Researcher: The target is a DUF952 domain-containing protein, with this sequence: MGVVTIHHLALRADWDGALQAGEYRVSTLGRTLDEVGFIHCSRDMAQLRGVHAAFYTAVAEPLLVLDIAPAGLDVRVEDGFPHLYGPLPLSAVTAVRPFTP

The starting minibinder is: MRLSIPELLRELRRAVEAGDDAASRAALPRVNEEIAARGSPNRKEFFRELHRLLALFIALRAQ

In silico complex, binder last:
Amino acid sequence: MGVVTIHHLALRADWDGALQAGEYRVSTLGRTLDEVGFIHCSRDMAQLRGVHAAFYTAVAEPLLVLDIAPAGLDVRVEDGFPHLYGPLPLSAVTAVRPFTP
Amino acid sequence: MRLSIPELLRELRRAVEAGDDAASRAALPRVNEEIAARGSPNRKEFFRELHRLLALFIALRAQ
């Protein structure tokens, strides 16, 4: 099935933590899945750049883009953004790329 | 006087719904900063609304 890749803007430190823990559980600006209720994702890079411009312009820490294969995940599109209701398994992350504004 | 986190969300809502870009940009990081300093509200609907307002802000800027 040709499912469109979705994206998540992650702090490098949070991704490094996920590699240690075996799954990624962080949403917007380091707020956790347990705090927020979902991992906030973006349907395309334009949407992800909008999130960056809104929340991340003062963030000095390195940022990564996680490319995510959403098949089998509880992804619900809300307000035009894909929200993942559950942890992100590392096996669903198809690429990790530096974010460049 | 220091606003509560729910009051900050209401200020963000007002700014975003009014199309006030400068006020919206000022309010967005304050919500996150105060959550980091004081702890997250224990209410999922708060974060759902925060993200709804983010989506609306992004959509309005795309025009």
């Amino acid at each position: 099935m040709g499912v469109v890749t979705i994206h998540h803007l992650a702090l490098r430190a949070d991704w490094d933590g996920a590699l240690q823990a075996g799954e990624y559980r962080v949403s917007t600006l380091g707020r956790t899945l347990d705090e927020v209720g979902f991992i906030h994702c973006s349907r395309d890079m334009a949407q992800l750049r909008g999130v960056h411009a809104a929340f991340y312009t003062a963030v000095a820490e390195p940022l990564l883009v996680l490319d995510i294969a959403p098949a089998g995940l509880d992804v619900r599109v809300e307000d035009g953004f894909p929200h993942l209701y559950g942890p992100l398994p590392l096996s669903a992350v198809t690429a990790v790329r530096p974010f460049t504004p | 006087m220091r606003l509560s986190i729910p009051e900050l969300l209401r200020e963000l809502r007002r700014a975003v719904e009014a199309g006030d870009d400068a006020a919206s940009r000022a309010a967005l990081p304050r919500v996150n900063e105060e959550i980091a300093a004081r702890g997250s509200p224990n209410r999922k609907e708060f974060f759902r609304e925060l993200h709804r307002l983010l989506a609306l802000f992004i959509a309005l800027r795309a025009q």

Modeller: All structures and binding effects here come from computation rather than measurement.

Researcher: How do you rate H51S as a mutation of the starting binder?

Modeller: Harmful, by prediction. His51, on binder helix 3, hydrogen-bonds to target Thr28 and rests against Phe38 and His40. Serine bonds to target His40 and His83 instead, but is probably too small to replace the ring's packing. Binder Ser40 and Lys44 also lose their hydrogen bonds. The start remains the template, meaning the best design so far, on which each variant is built.

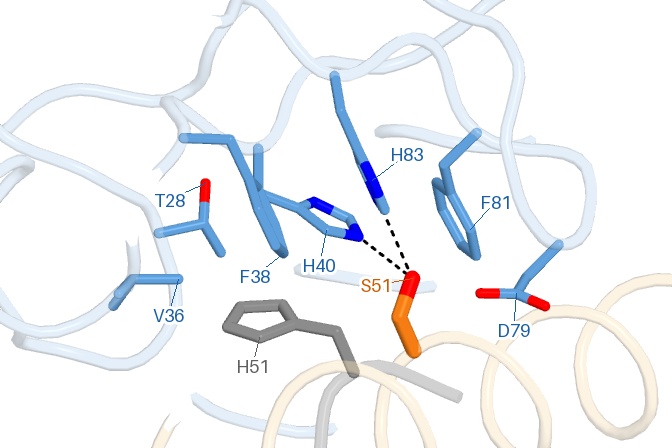
H51S near target Thr28, Phe38, His40 and His83, with the old side chain gray, the new one orange and target residues blue. Only one of the repeated predictions is pictured each time, with dashes for its possible hydrogen bonds; the text goes by what most predictions agree on, which may be fewer bonds.

Researcher: Does the K44M variant show enhanced affinity over the template?

Modeller: No, predicted affinity is diminished. Binder Lys44, on helix 3, hydrogen-bonds to the backbone of target Asp34 and lies against Val36 and Gly37. Methionine cannot donate that bond and only grazes those neighbours, which may explain the loss.

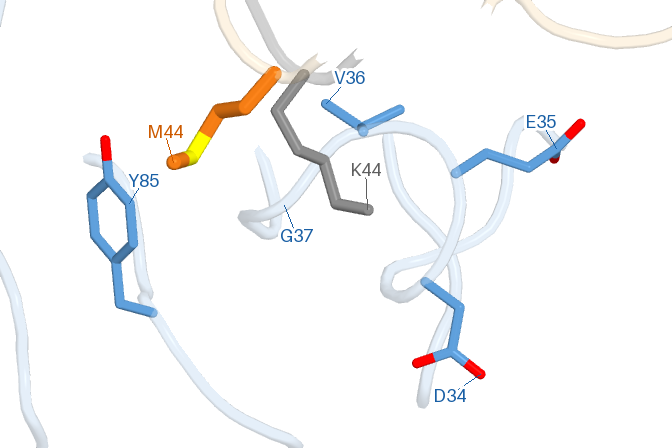
K44M beside target Asp34, Val36 and Gly37.

Researcher: True or false: I58Y would cost the binder some binding.

Modeller: True, and the predicted loss is large. Binder Ile58, late in helix 3, fits against target Gly50, Val51 and Phe81. Tyrosine may be too bulky there, though the variant cannot be placed reliably enough to tell.

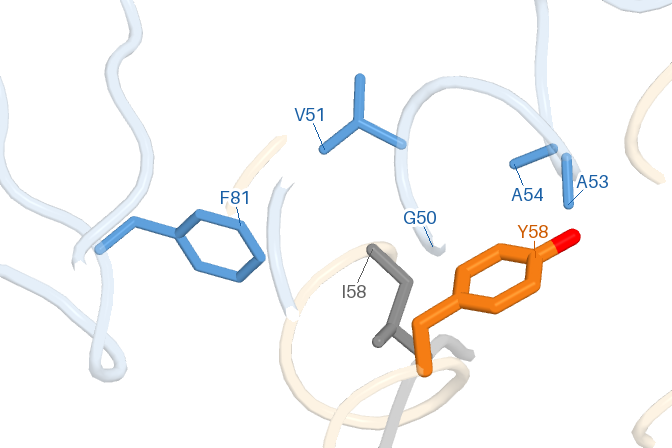
I58Y with target Gly50, Val51 and Phe81.

Researcher: Choose one label for S40R, R52S and L54K together: beneficial, detrimental or neutral.

Modeller: Strongly detrimental, as modelled. In the template, the binder's loop residue Ser40 hydrogen-bonds to target Glu35, while on helix 3 Arg52 meets target Asp79 and Leu54 meets target Phe55. The variant has no dependable bound arrangement. A charge against Phe55 could be costly, but no mutation can be blamed separately.

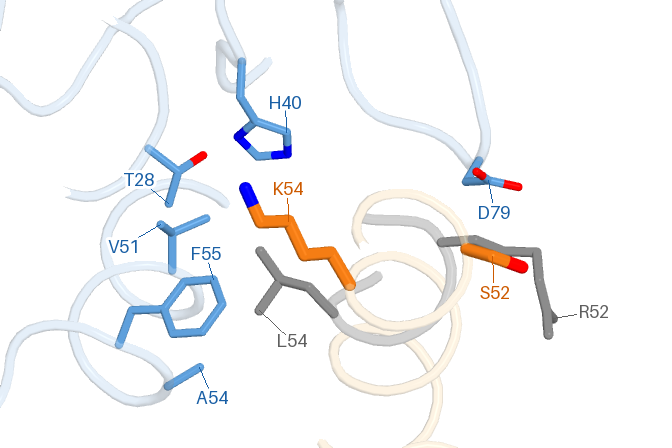
L54K and R52S laid onto the template's pose, near target Phe55 and Asp79.

Researcher: Is R48Y with R52E likely to hurt the interaction?

Modeller: Yes, it is expected to hurt badly. Binder Arg48, on helix 3, forms salt bridges with target Glu78 and Asp79, and binder Arg52 also touches that aspartate. The new contacts are uncertain, but removing both positive charges and adding a negative one plausibly repels this acidic patch.

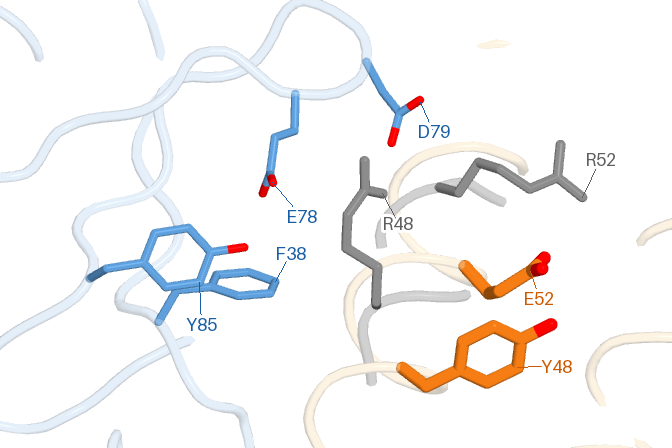
R48Y and R52E overlaid on the template's pose, by target Glu78 and Asp79.

Researcher: Characterise the binding outcome of L28E.

Modeller: Severely impaired binding is predicted. Leu28, on binder helix 2, covers target Ala54 and Phe55. No trustworthy pose emerges with glutamate, whose charge would presumably have to shed water against a nonpolar surface.

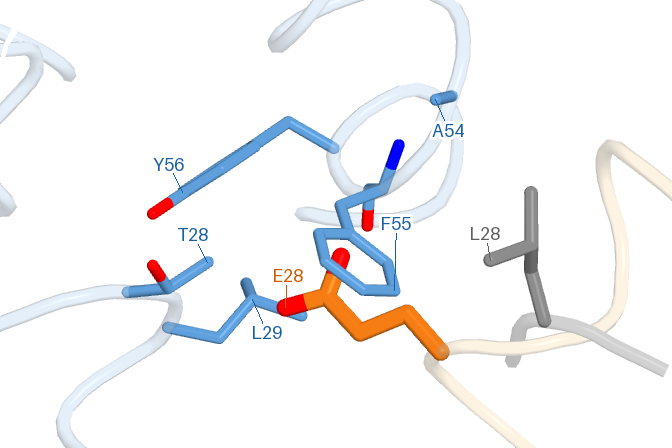
L28E laid onto the template's pose, facing target Ala54 and Phe55.

Researcher: How do you rate R48G?

Modeller: Very harmful, according to the prediction, with the binder's placement unresolved. Glycine has no side chain to pair with target Glu78 and Asp79, and its flexibility may also loosen helix 3. Losing binder Arg48 is thus costly even with Arg52 intact.

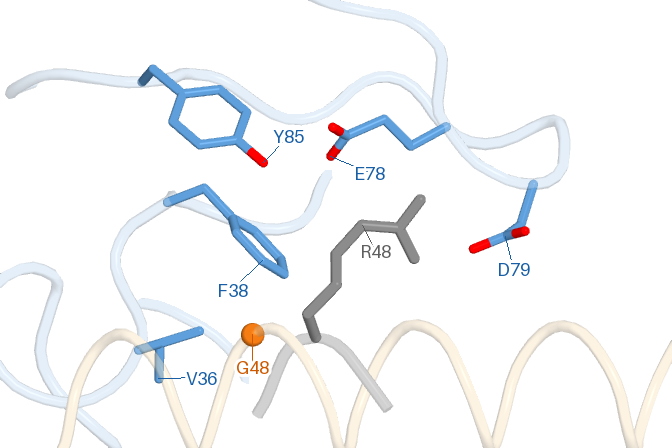
R48G overlaid on the template's pose, near target Glu78, Asp79 and Tyr85.

Researcher: Does R25Q with L54Y enhance affinity?

Modeller: Yes, computed affinity is greatly enhanced. Binder Tyr54 keeps leucine's contact with target Phe55 and adds a hydrogen bond to Arg31. On binder helix 2, Arg25 only brushes target Ala53, and Gln25 has no lasting contact. Binder Phe47 gains target Arg31, binder Ile58 trades target Gly50 for Phe55, and binder Leu28 leaves target Ala54. The new bond may help, but the mutations' effects are not separated. Both enter the template.

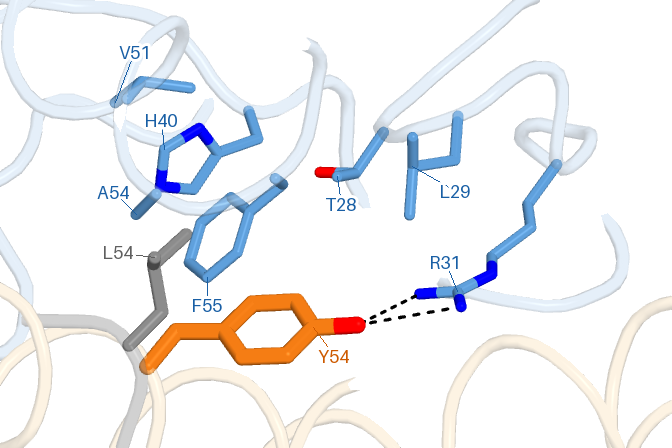
L54Y with target Arg31 and Phe55.

Researcher: True or false: R48Y with H51T would cost this new template some binding.

Modeller: True, a great deal by prediction, and no reliable complex results. Tyrosine lacks the charge that binder Arg48 offers target Glu78 and Asp79. Threonine lacks the ring with which binder His51 reaches target Thr28, Phe38 and His40. Either loss could contribute.

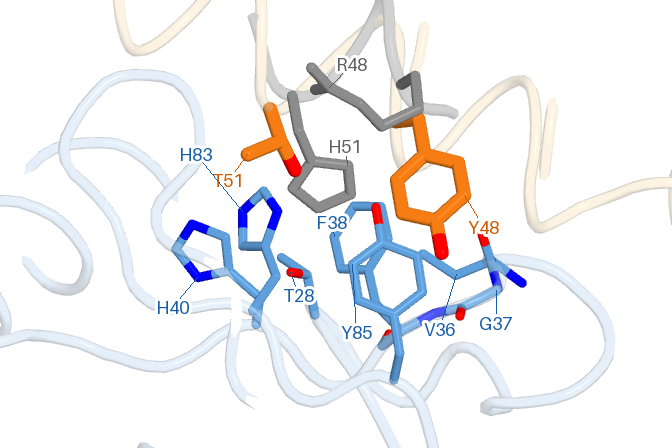
R48Y and H51T laid onto the template's pose, near target Thr28, Phe38 and His40.

Researcher: Is L28M with F47I beneficial, detrimental or neutral?

Modeller: Highly detrimental in the model. Binder Leu28 touches target Phe55, while Phe47, on binder helix 3, spreads across target Arg31, Glu35 and Val36. Branched isoleucine may cover that surface less well than a flat ring, but the pose is uncertain and methionine may share the blame.

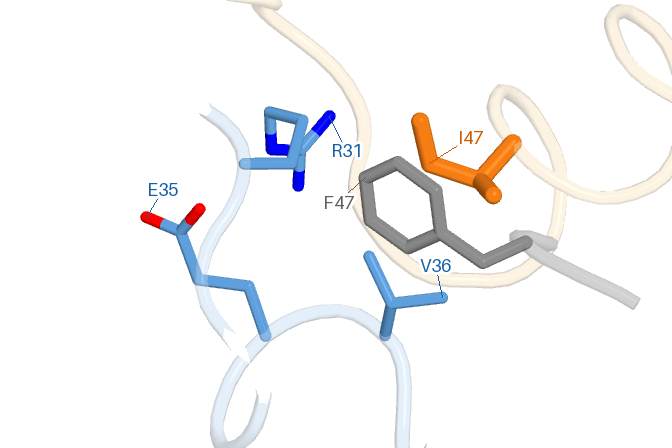
F47I beside target Arg31, Glu35 and Val36.

Researcher: Would L28M with R52K hurt the interaction?

Modeller: Yes, it is predicted to. Binder Met28 still meets target Phe55, and binder Lys52 still meets target Asp79. Binder Ser40 loses its hydrogen bond to target Glu35, while binder Phe57 and Ile58 gain packing. These contacts do not clearly explain the decline.

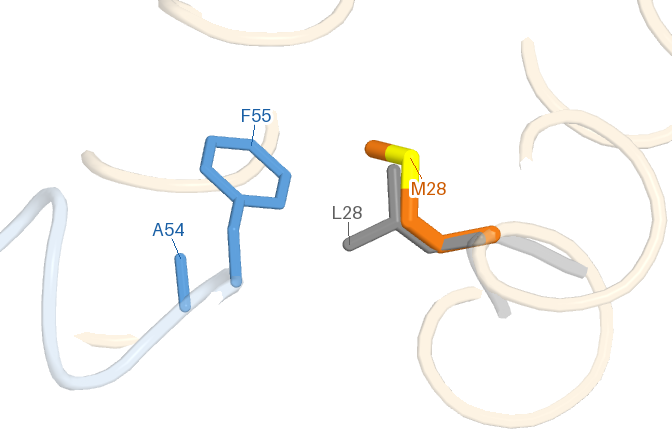
L28M next to target Ala54 and Phe55.

Researcher: Characterise the outcome of L28F, A36G and R43P together.

Modeller: Improved binding, as computed. Binder Phe28 retains leucine's contact with target Phe55, now aromatic against aromatic. Binder Ala36, on helix 2, and Arg43, on helix 3, have no steady partners, whereas Gly36 skims target Arg31 and Glu35, and Pro43 rests on that glutamate.

The pose also shifts. Binder Pro29 and Asn32 reach target Phe55, and Asn32 moves its hydrogen bond from target Arg31 to the Thr28 backbone. Binder Ile35 leaves target Arg31, and binder Ser40 loses its bond to target Glu35. The gain may reflect this reseating, and all three mutations join the template.

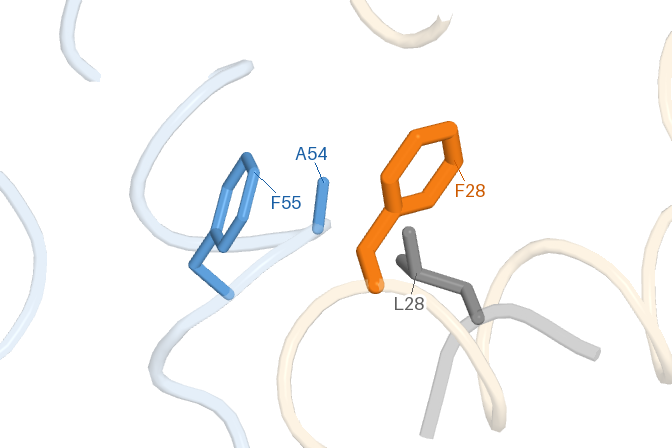
L28F with target Ala54 and Phe55.

Researcher: How do you rate Y54L, which restores leucine?

Modeller: Beneficial, by prediction. In this template, binder Tyr54 no longer bonds to target Arg31, but to the backbone of Gly50 and Val51, amid Val51, Ala54, Phe55 and Phe81. Leucine gives up those bonds yet keeps most of the packing. Binder Gln25 now hydrogen-bonds to the backbone of target Ala53, and binder Phe57 settles onto target Ala53 and Ala54, although binder Pro29, Pro43 and Ala55 lose contacts. The smaller side chain may suit the shifted pose better, and it is carried forward.

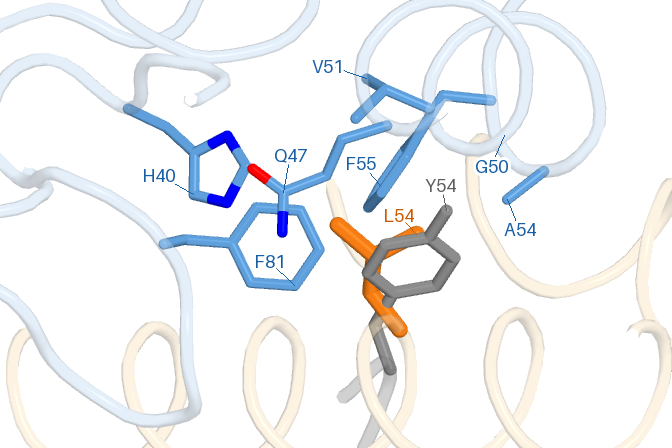
Y54L among target Val51, Phe55 and Phe81.

Researcher: Does E33D enhance affinity?

Modeller: No, predicted affinity is comparable. Either acid at this position on binder helix 2 forms a salt bridge with target Arg31, so the shorter reach appears tolerable. The template keeps Glu33.

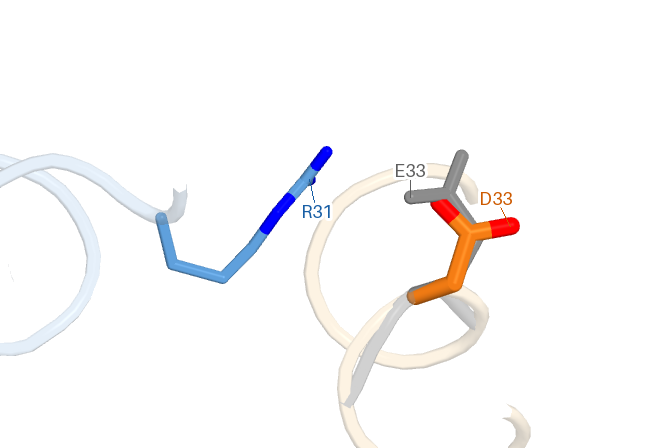
E33D beside target Arg31.

Researcher: True or false: K44T, R52Q and I58K together would cost binding.

Modeller: True, a large loss is predicted, without a credible pose. Threonine is probably too short for binder Lys44's bond to target Asp34, and lysine brings charge where binder Ile58 meets target Gly50 and Phe81. Binder Arg52 only grazes target Asp79 in this template, but the individual effects remain unknown.

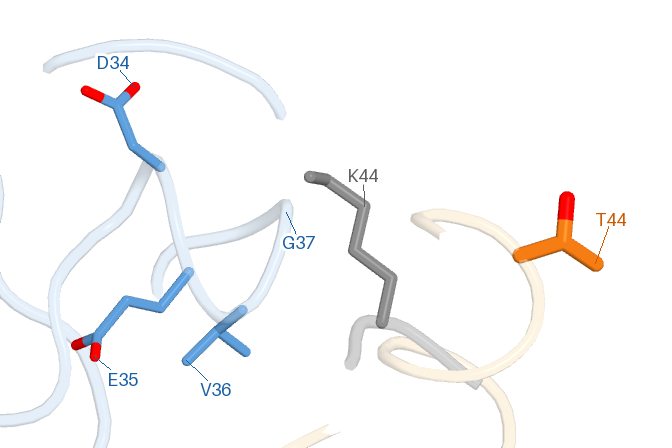
K44T overlaid on the template's pose, near target Asp34, Val36 and Gly37.

Researcher: Which label fits N32Y with H51I: beneficial, detrimental or neutral?

Modeller: Detrimental, as modelled. Tyr32, on binder helix 2, keeps asparagine's backbone bond to target Thr28 and contact with Phe55, adding packing against Thr28, Leu29 and Arg31. Binder Ile51 lies against target His40, Phe81 and His83, but lacks histidine's bond to Thr28 and contact with Phe38. Binder Lys44 also loses its hydrogen bond, and Phe47 part of its packing. These losses apparently outweigh the additions.

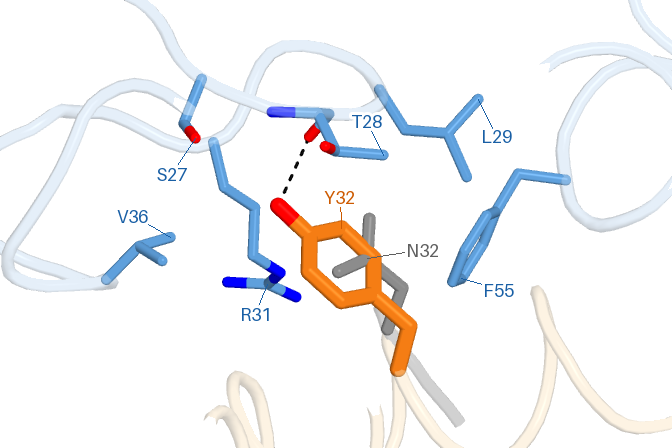
N32Y with target Thr28, Leu29, Arg31 and Phe55.

Researcher: Are N32W, K44M and H51S together likely to hurt?

Modeller: Yes, the predicted damage is severe. Binder Trp32 keeps the bond to target Thr28 and spreads as far as Val36 and Phe38. However, binder Met44 loses the bond to target Asp34, and binder Ser51 leaves histidine's partners for target Asp79 and Phe81. Binder Arg48's salt bridge to target Glu78 also goes. K44M and H51S are each unfavourable alone in the starting design, and tryptophan does not appear to compensate.

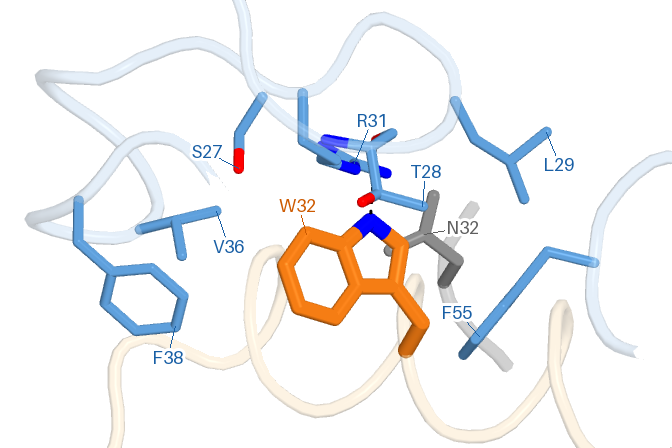
N32W among target Thr28, Val36, Phe38 and Phe55.

Researcher: Characterise the outcome of N32D, P43E and F57D.

Modeller: Greatly impaired binding is predicted, with no well-defined placement. In the template, binder Asn32 meets target Thr28 and Phe55, binder Pro43 lightly touches target Glu35, and Phe57, on binder helix 3, covers target Ala53 and Ala54. The new acids could face nonpolar surfaces or a like charge, though none is tested alone.

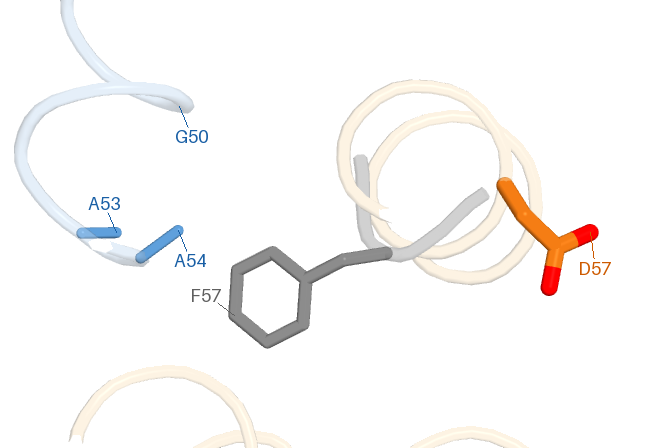
F57D laid onto the template's pose, by target Gly50, Ala53 and Ala54.

Researcher: Which design is best overall?

Modeller: The template carrying R25Q, L28F, A36G and R43P, with Leu54 restored. Its predicted binding is far better than the start's, and its interface is modelled with confidence. Its sequence is: MRLSIPELLRELRRAVEAGDDAASQAAFPRVNEEIGARGSPNPKEFFRELHRLLALFIALRAQ

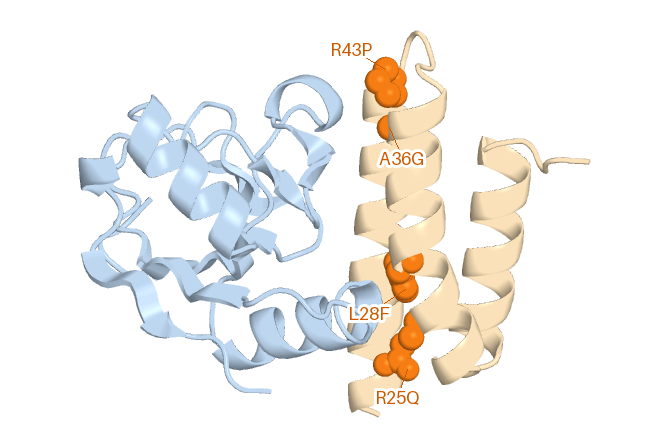
The final complex, with the target pale blue, the binder pale orange and side chains that differ from the start as orange spheres.

Researcher: What does this target want from a binder?

Modeller: The predictions favour nonpolar cover for the target's Gly50 to Phe55 stretch and Phe81, supplied by binder Phe28, Leu50, Leu54, Ala55, Phe57 and Ile58. In the final pose, leucine is preferred to tyrosine at binder position 54. The ring of binder Phe47 covers target Arg31, Glu35 and Val36.

They also favour specific polar partners on the binder: Lys44 for the backbone of target Asp34, positively charged Arg48 for target Glu78, and His51 for target Thr28. The amides of binder Gln25 and Asn32 bond to the target backbone, and either acid at binder position 33 pairs with target Arg31.

They argue against charge on the nonpolar face, acids near the target's acidic patch, tyrosine at binder position 58, and giving up the polar anchors in exchange for bulkier packing.